# Mutating a minibinder against a bacterial putative zinc ribbon domain-containing protein

The target was a putative zinc ribbon domain-containing protein from bacteria.

Target sequence: MATQQAPVCEACGMPMQTAEEHGGGDVSNPRCKYCTNPDGSFRTYDEVFEGLVQALVAGMVPGFGKLSREEAEQRAHYIDSLPAWAGRGS

Starting binder sequence: MSVKELKEILKKEIQEYFKNGIEYVEEQDGKEAEETKKELEDMEIEAMQLFDEVDDDEDNKQKLRQIKQDAYRRGFNVFFAFIMQQKS

Modelled complex:
């Protein structure tokens, strides 16, 4: 039960344990359904970052509780090292 | 900590998690917000039922933790999908 080999979304880092959690239900999509638009295009950095900030402020990211906007902005920067965005800051 | 004590702690954590999401969505307008609220409410009810079905046998701690992890994952999926849809 405790295996941790599920791929993670290259844009937000969330594990994708089922095909439906991949964008478009396609296991070859390296991004999750939240970071893929309904038409198959990818969400932008600003969209993913702000979405994570809002989820953190709302208290809906497990393990964090409700954060201030300022704290959420600091925590959401964890995505900057993920493959989708790693070229942005270089 | 006993299985009974762990169950109560985890139920409280899950109740607070879904309450947070429901409160956020209640402040939003639209059919998608109403659908998301219902999904979160249903997921909370299902999680509480799953917790209640677990006997207080001390071998069941990992099953309780798995119920929590699954509830968090499913709730986040629904909530974040709603957020991303509203921000597009």
């Amino acid at each position: 039960m405790a295996t941790q080999q599920a791929p993670v979304c290259e844009a937000c880092g969330m594990p994708m344990q089922t095909a439906e959690e991949h964008g478009g239900g396609d296991v070859s999509n390296p991004r999750c359904k939240y970071c893929t638009n309904p038409d198959g295009s990818f969400r932008t950095y600003d969209e993913v970052f702000e979405g994570l900030v809002q989820a953190l402020v709302a208290g809906m990211v497990p393990g964090f509780g409700k954060l201030s906007r300022e704290e959420a902005e600091q925590r959401a920067h964890y995505i900057d090292s993920l493959p989708a965005w790693a070229g942005r800051g270089s | 900590m006993s299985v009974k004590e762990l169950k109560e702690i985890l139920k409280k954590e899950i109740q607070e998690y879904f309450k947070n999401g429901i409160e956020y969505v209640e402040e939003q307008d639209g059919k998608e917000a109403e659908e998301t609220k219902k999904e979160l409410e249903d997921m909370e009810i299902e999680a509480m039922q799953l917790f209640d079905e677990v006997d207080d046998d001390e071998d069941n701690k990992q099953k309780l933790r798995q119920i929590k992890q699954d509830a968090y994952r499913r709730g986040f999926n629904v909530f974040f999908a709603f957020i991303m849809q509203q921000k597009s």

All structures and mutation effects below were computed from models of the complex, not measured.

## Step 1: Positions 24 and 72

Mutating Y to F at position 24 and Y to L at position 72 made essentially no difference to the calculation, so the parent sequence stayed. F24, in the binder's first helix, still lay against target A58, and L72, in the third, still met target P62. Both contacts were nonpolar, which may explain why neither hydroxyl was missed.

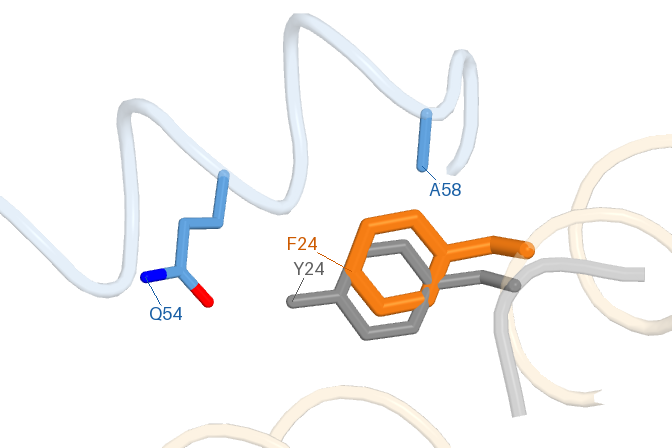
Y to F at position 24 with target Q54 and A58, showing the old side chain in gray, the new one in orange and target residues in blue. Dashes in these pictures mark polar contacts in a single prediction; the text counts only contacts that most of the models share.

## Step 2: Positions 78 and 81

V to A at position 78 and A to G at position 81 were favored by the calculation, and this became the parent sequence. Both mutations shrank residues in the third helix. Position 78 had no stable target contact before or after, and position 81 only grazed target Y34 either way, so the contacts did not explain the gain.

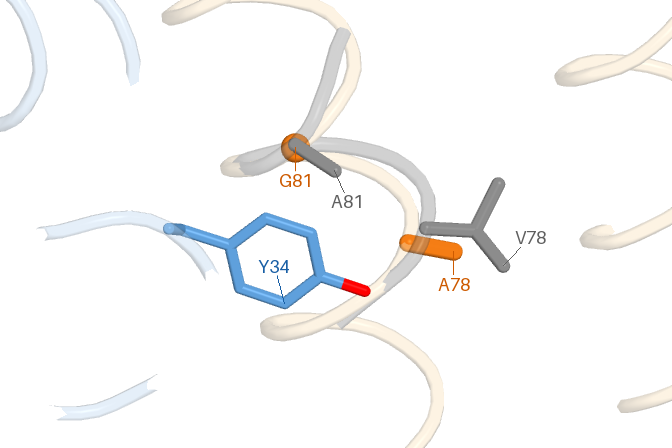
A to G at position 81 and V to A at position 78, with target Y34.

## Step 3: Positions 40 and 83

The calculation strongly disfavored L to Y at position 40 with I to S at position 83. In the second helix, Y40 made fuller contact with target M60 than leucine had. I83 had covered G51 and Q54 on a target helix, whereas serine offered just a hydrogen bond to Q54. Losing that hydrophobic cover was a plausible cost, though the tyrosine may have contributed.

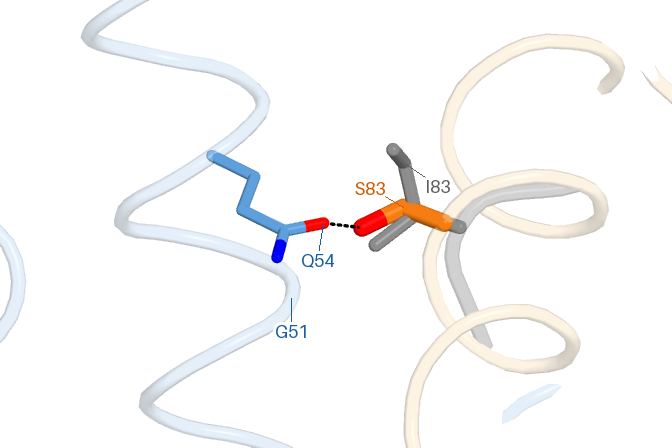
I to S at position 83, with target G51 and Q54.

## Step 4: Positions 73 and 79

R to G at position 73 together with F to Y at position 79 was strongly disfavored. Glycine gave up the arginine's contact with target Q17 and its salt bridge to target E21, and it tends to destabilize helices. Y79 kept the phenylalanine's target neighbors, A55, A58 and M60, but brought a hydroxyl to a nonpolar patch. Either mutation could have been responsible.

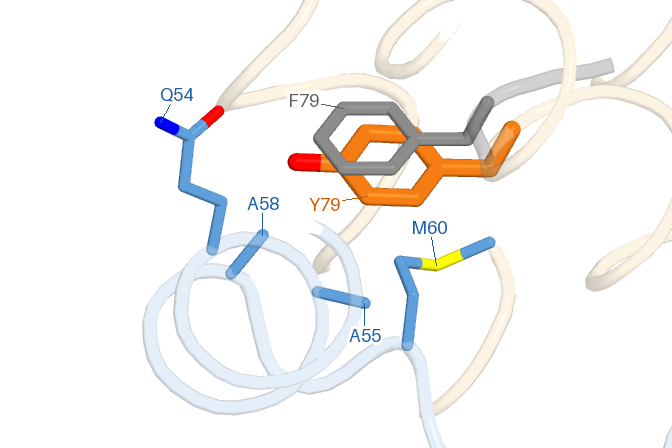
F to Y at position 79, with target Q54, A55, A58 and M60.

## Step 5: Positions 40 and 80

With L to F at position 40 and F to W at position 80, the calculation had no real preference, and the parent sequence was retained. F40 settled against target M60. W80 kept target Y34, G51 and L52 and also reached C12 and V48. Meanwhile, binder I83 lost target Q54 and binder M84 lost target E47, perhaps offsetting the additions.

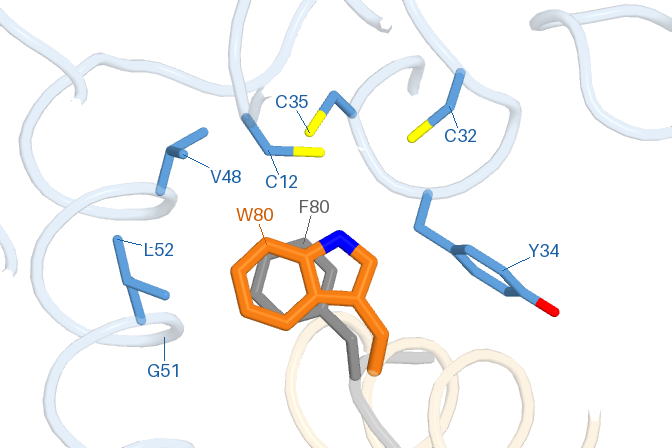
F to W at position 80, with target residues including C12, Y34, V48, G51 and L52.

## Step 6: Positions 77 and 79

N to M at position 77 and F to I at position 79 were favored by the calculation and carried forward. M77 stayed against target M14 and Y34, although a backbone hydrogen bond to Y34 disappeared. I79 retained only M60 of the phenylalanine's target partners, while binder I83 gained target A55 and binder K87 gained target E50. The smaller residue at 79 may have let the third helix seat better, but this step did not separate the mutations.

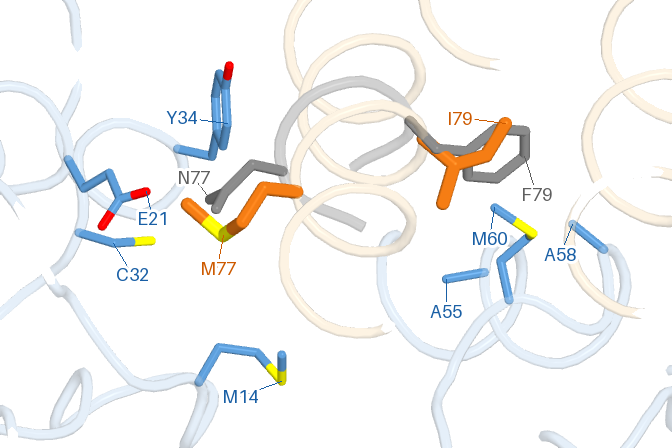
N to M at position 77 and F to I at position 79, with target residues including M14, Y34, A55 and M60.

## Step 7: Positions 17 and 40

Y to A at position 17, paired with L to F at position 40, was disfavored. Binder Y17 had rested against target M60 and hydrogen-bonded to its backbone; alanine kept only a nonpolar contact. F40 merely brushed M60, as leucine had. Since F40 had been tolerated in step 5, the likelier cause was that alanine fitted this target loop less well.

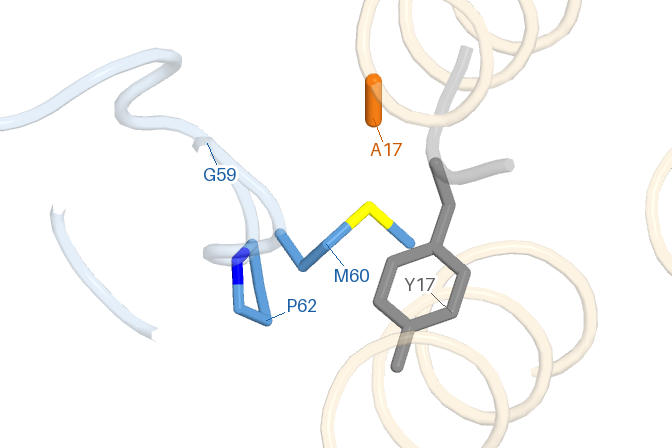
Y to A at position 17, with target G59, M60 and P62.

## Step 8: Positions 81 and 84

G to P at position 81 and M to Y at position 84 were heavily disfavored by the calculation. P81 pressed against target Y34, but proline disrupts a helix's backbone hydrogen bonding. M84 had contacted target Y34, R43 and E47, with a backbone hydrogen bond to R43. Y84 instead bonded to the backbones of Y34 and E47 and reached target G51, which binder I83 lost. Both helix strain and crowding were possible.

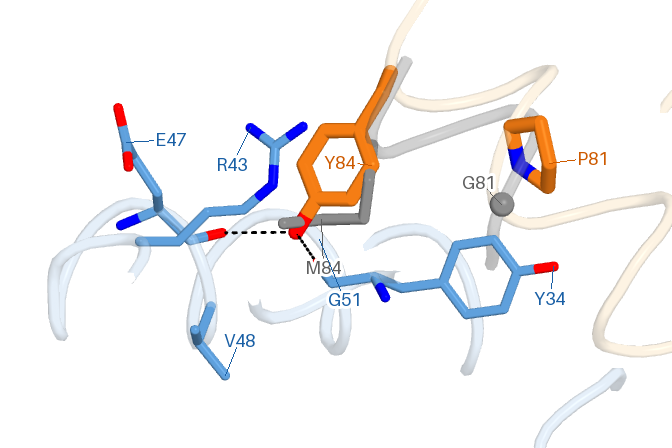
M to Y at position 84 and G to P at position 81, with target Y34, R43, E47, V48 and G51.

## Step 9: Positions 17 and 72

The calculation disfavored Y to L at position 17 combined with Y to F at position 72. L17 touched target M60 without the hydrogen bond, and F72 added target V61 to its P62 contact. Binder F76 shifted from target V61 and P62 toward A55 and M60. Branched leucine may have suited the loop poorly, though the effect of F72 was not isolated.

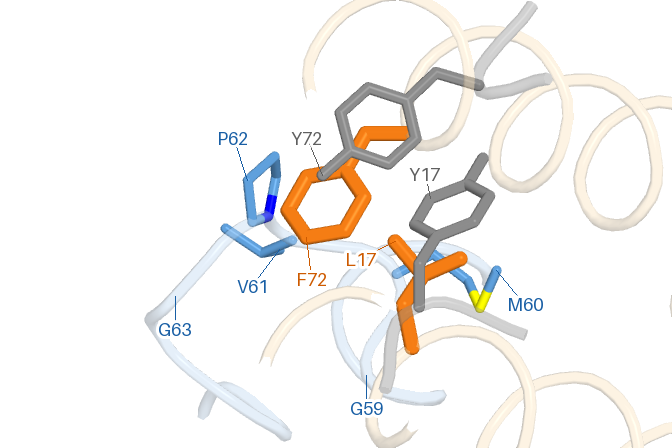
Y to L at position 17 and Y to F at position 72, with the target loop from G59 to G63.

## Step 10: Positions 1 and 77

M to Q at position 1 and M to N at position 77 left the calculation indifferent, and neither was kept. Position 1 had no lasting target contact in either form. The restored N77 met target M14 and Y34, as methionine had, and recovered the backbone hydrogen bond to Y34. This near reversion suggested that I79 had supplied most of the gain in step 6.

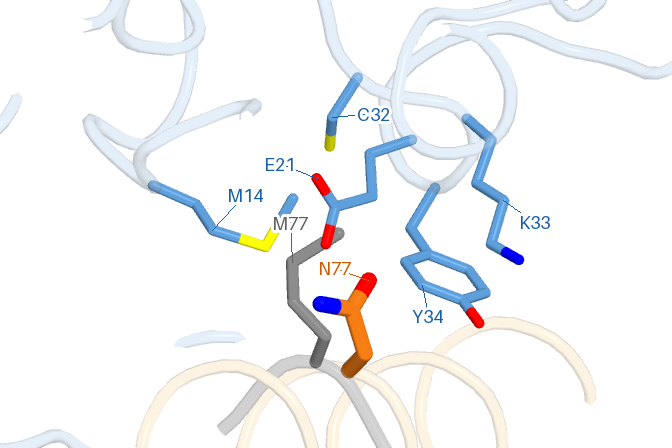
M to N at position 77, with target residues including M14, E21 and Y34.

## Step 11: Positions 24 and 80

Y to V at position 24 with F to W at position 80 was strongly disfavored. Y24 had hydrogen-bonded to target Q54 and leaned on target A58, which valine hardly reached. W80 kept the phenylalanine's contacts and added target V48. F24 and W80 had each been tolerated earlier, so losing the ring at 24 was the main suspect, although the parent sequence had since changed.

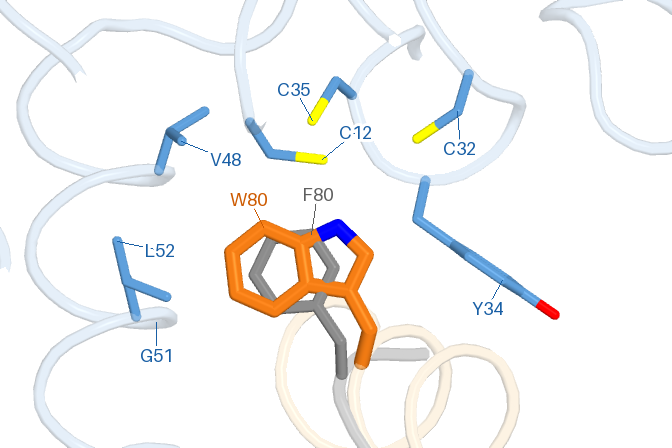
F to W at position 80, with target residues including C12, Y34, C35, V48 and L52.

## Step 12: Positions 72 and 84

Mutating Y to I at position 72 and M to Y at position 84 was disfavored by a wide margin. I72 preserved the contact with target P62. Y84 again bonded to the backbone of target E47 and reached target G51, while binder I83 lost G51 and binder F80 lost target C35. Seeing step 8's rearrangement without the proline cast suspicion on Y84, though I72 was not cleared.

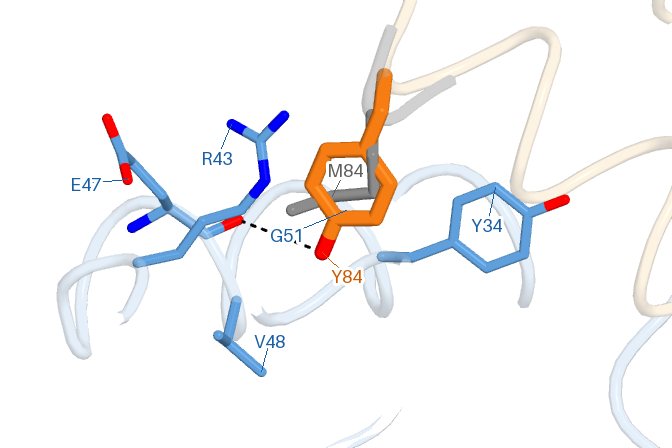
M to Y at position 84, with target Y34, R43, E47, V48 and G51.

## Step 13: Positions 80 and 84

F to L at position 80 and M to F at position 84 were neither favored nor disfavored, leaving the parent sequence in place. L80 kept target Y34 but let go of C12, C35, G51 and L52. F84 met target Y34, R43 and G51, much as tyrosine had. A ring could therefore fit at 84, perhaps because it lacked the hydroxyl or because the smaller L80 made room.

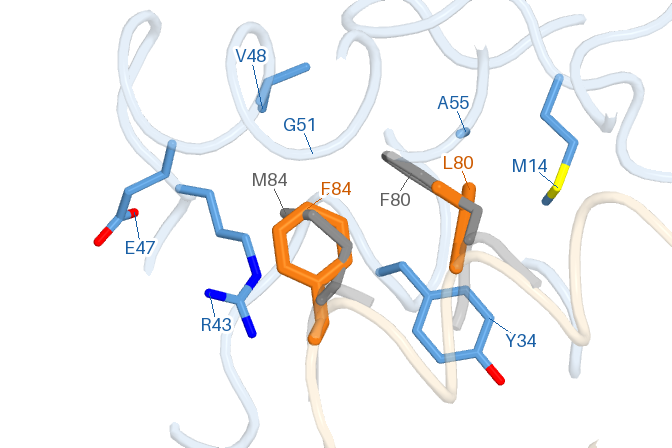
M to F at position 84 and F to L at position 80, with target residues including Y34, R43 and G51.

## Step 14: Positions 73 and 76

The calculation was about equally content with R to K at position 73 and F to L at position 76, and they were not adopted. K73 preserved the salt bridge to target E21 and hydrogen-bonded to target Q17 and the P15 backbone. L76 kept target M14 and V61 but lost C12, L52 and P62. Conserving charge at 73 and hydrophobicity at 76 apparently sufficed.

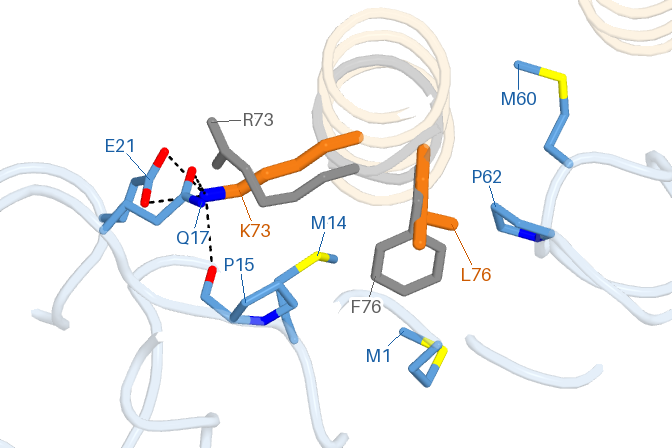
F to L at position 76 and R to K at position 73, with target residues including M14, P15, Q17 and E21.

## Step 15: Positions 72 and 76

Y to W at position 72 and F to M at position 76 were strongly disfavored by the calculation. The bulkier W72 still met just target P62. M76 held target V61 and P62 but lost C12, M14 and L52. Leucine had also shed contacts without penalty, so the loss of M14 in particular, or the bulk of W72, may have mattered.

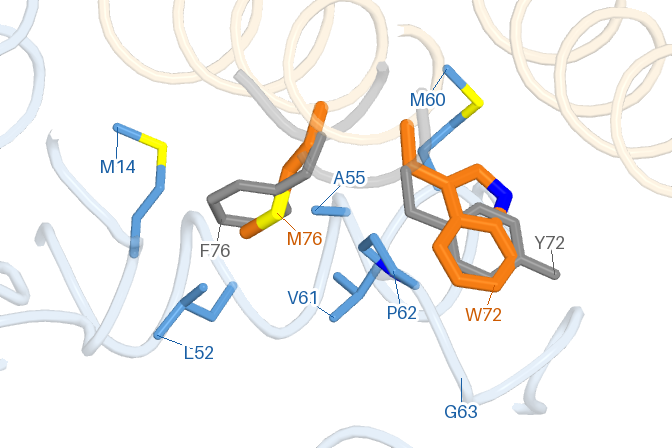
F to M at position 76 and Y to W at position 72, with target residues including M14, L52, V61 and P62.

## Step 16: Positions 80 and 84

F to H at position 80 with M to Q at position 84 was heavily disfavored. H80 retained only target Y34. Q84 lost Y34 but hydrogen-bonded to target R43 and the E47 backbone. L80 had been similarly sparse in contacts in step 13, which pointed to polarity: the new bonds probably did not repay the cost of burying polar groups.

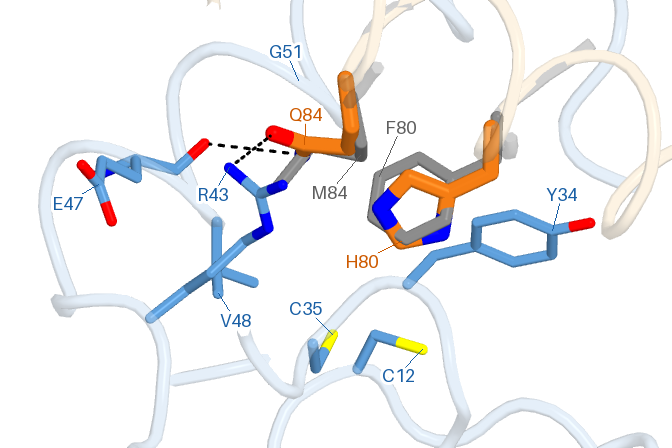
M to Q at position 84 and F to H at position 80, with target residues including Y34, R43, E47 and G51.

## Step 17: Positions 17 and 85

Y to M at position 17 and Q to L at position 85 were favored by the calculation, giving a new parent sequence. M17 gave up the hydrogen bond to target M60 but nestled against both M60 and P62. Binder E13 gained target P62 and G63, and binder I14 also reached P62. Position 85 only skimmed target Y34 and R43 before and after. Flexible methionine may have fitted the loop in a way alanine and leucine could not, although L85 might have shared the credit.

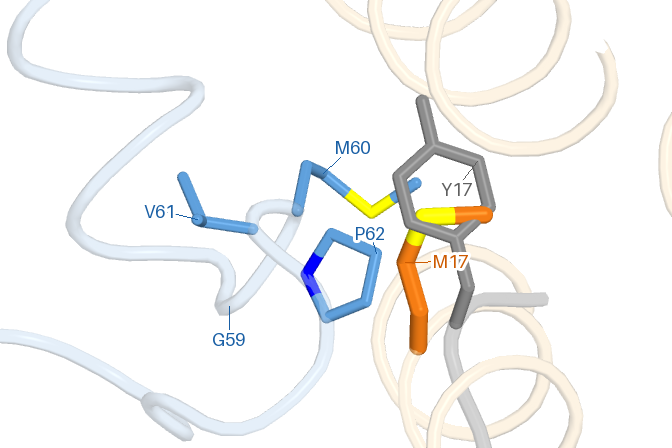
Y to M at position 17, with target G59, M60, V61 and P62.

## Step 18: Positions 76 and 77

The calculation strongly disfavored F to Q at position 76 with M to F at position 77. In the parent sequence, F76 lay among target L52, A55, L56 and M60, whereas Q76 touched only M14 and M60. F77 added target E21 and C32 to methionine's partners, M14 and Y34. An amide was probably a poor match for the hydrophobic surface beside 76, though F77 could also have hurt.

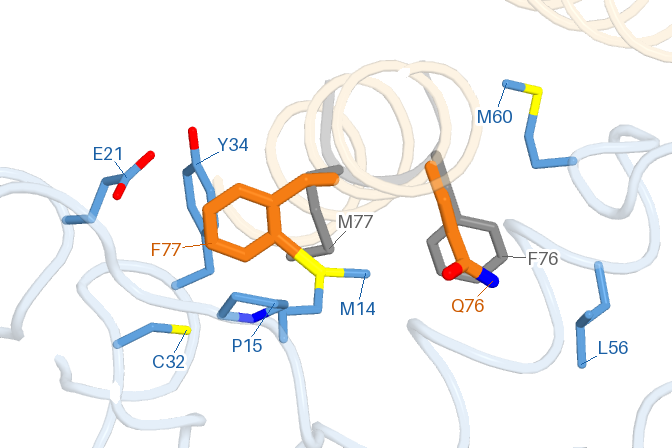
F to Q at position 76 and M to F at position 77, with target residues including M14, E21, Y34, L56 and M60.

## Step 19: Positions 13 and 77

E to Q at position 13 and M to F at position 77 were disfavored, so the parent sequence stood. Q13 lost the glutamate's contacts with target P62 and G63, and binder I14 and M17 also came away from P62. F77 again reached target E21 and C32. Either mutation could have been costly, but the milder penalty suggested that Q76 had done part of the damage in step 18.

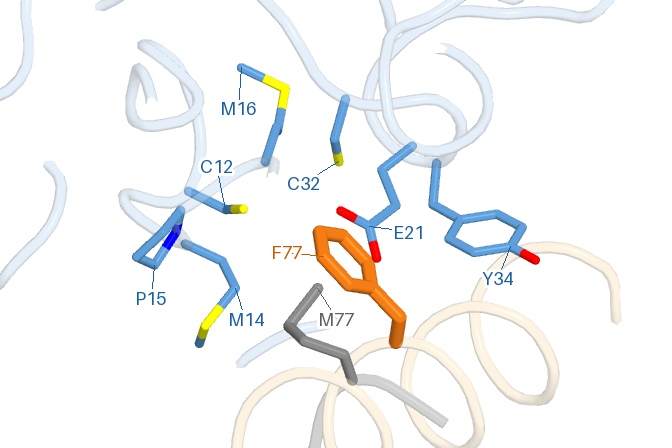
M to F at position 77, with target residues including M14, E21, C32 and Y34.

## The best design and what the target wants

The best design came from step 17. The calculation favored it strongly over the start and modelled its interface with confidence. It carried Y to M at position 17, N to M at position 77, V to A at position 78, F to I at position 79, A to G at position 81 and Q to L at position 85.

Final binder sequence: MSVKELKEILKKEIQEMFKNGIEYVEEQDGKEAEETKKELEDMEIEAMQLFDEVDDDEDNKQKLRQIKQDAYRRGFMAIFGFIMLQKS

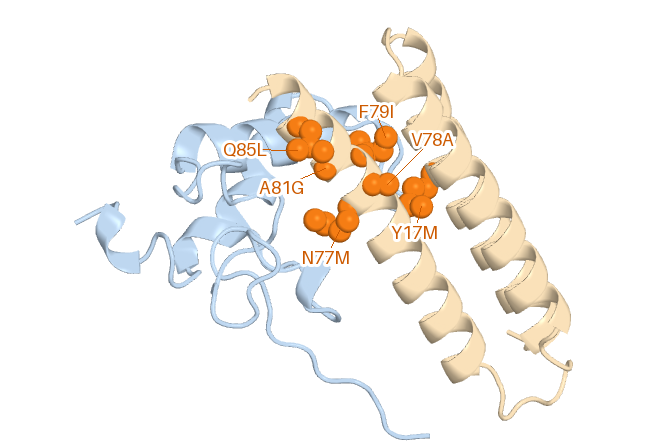
The final complex, with the target in pale blue, the binder in pale orange and side chains that differ from the start as orange spheres.

The predictions favored a hydrophobic face on the binder's third helix, with F76, I79, F80, I83 and M84 covering the target helix from E47 to L56 and the nearby Y34 and M60. Isoleucine appeared to suit 79 better than a ring. Leucine was tolerated at 76, as were leucine or tryptophan at 80 and phenylalanine at 84, each alongside another mutation. Position 73 accepted arginine or lysine, and 77 methionine or asparagine.

On the first helix, the predictions favored methionine at 17, with E13 and I14 joining it at the target's M60 to G63 loop, and a ring at 24 beside target A58. Binder Y72 met the same loop, and leucine was tolerated in its place.

The predictions argued against polar replacements at binder positions 76, 80, 83 and 84, tyrosine at 79 or 84, phenylalanine at 77, a small residue at 17 or 24, glycine at 73 and proline at 81. All were tested in pairs, so individual blame remained an inference. Overall, well-fitted nonpolar side chains were favored over extra hydrogen bonds or sheer bulk.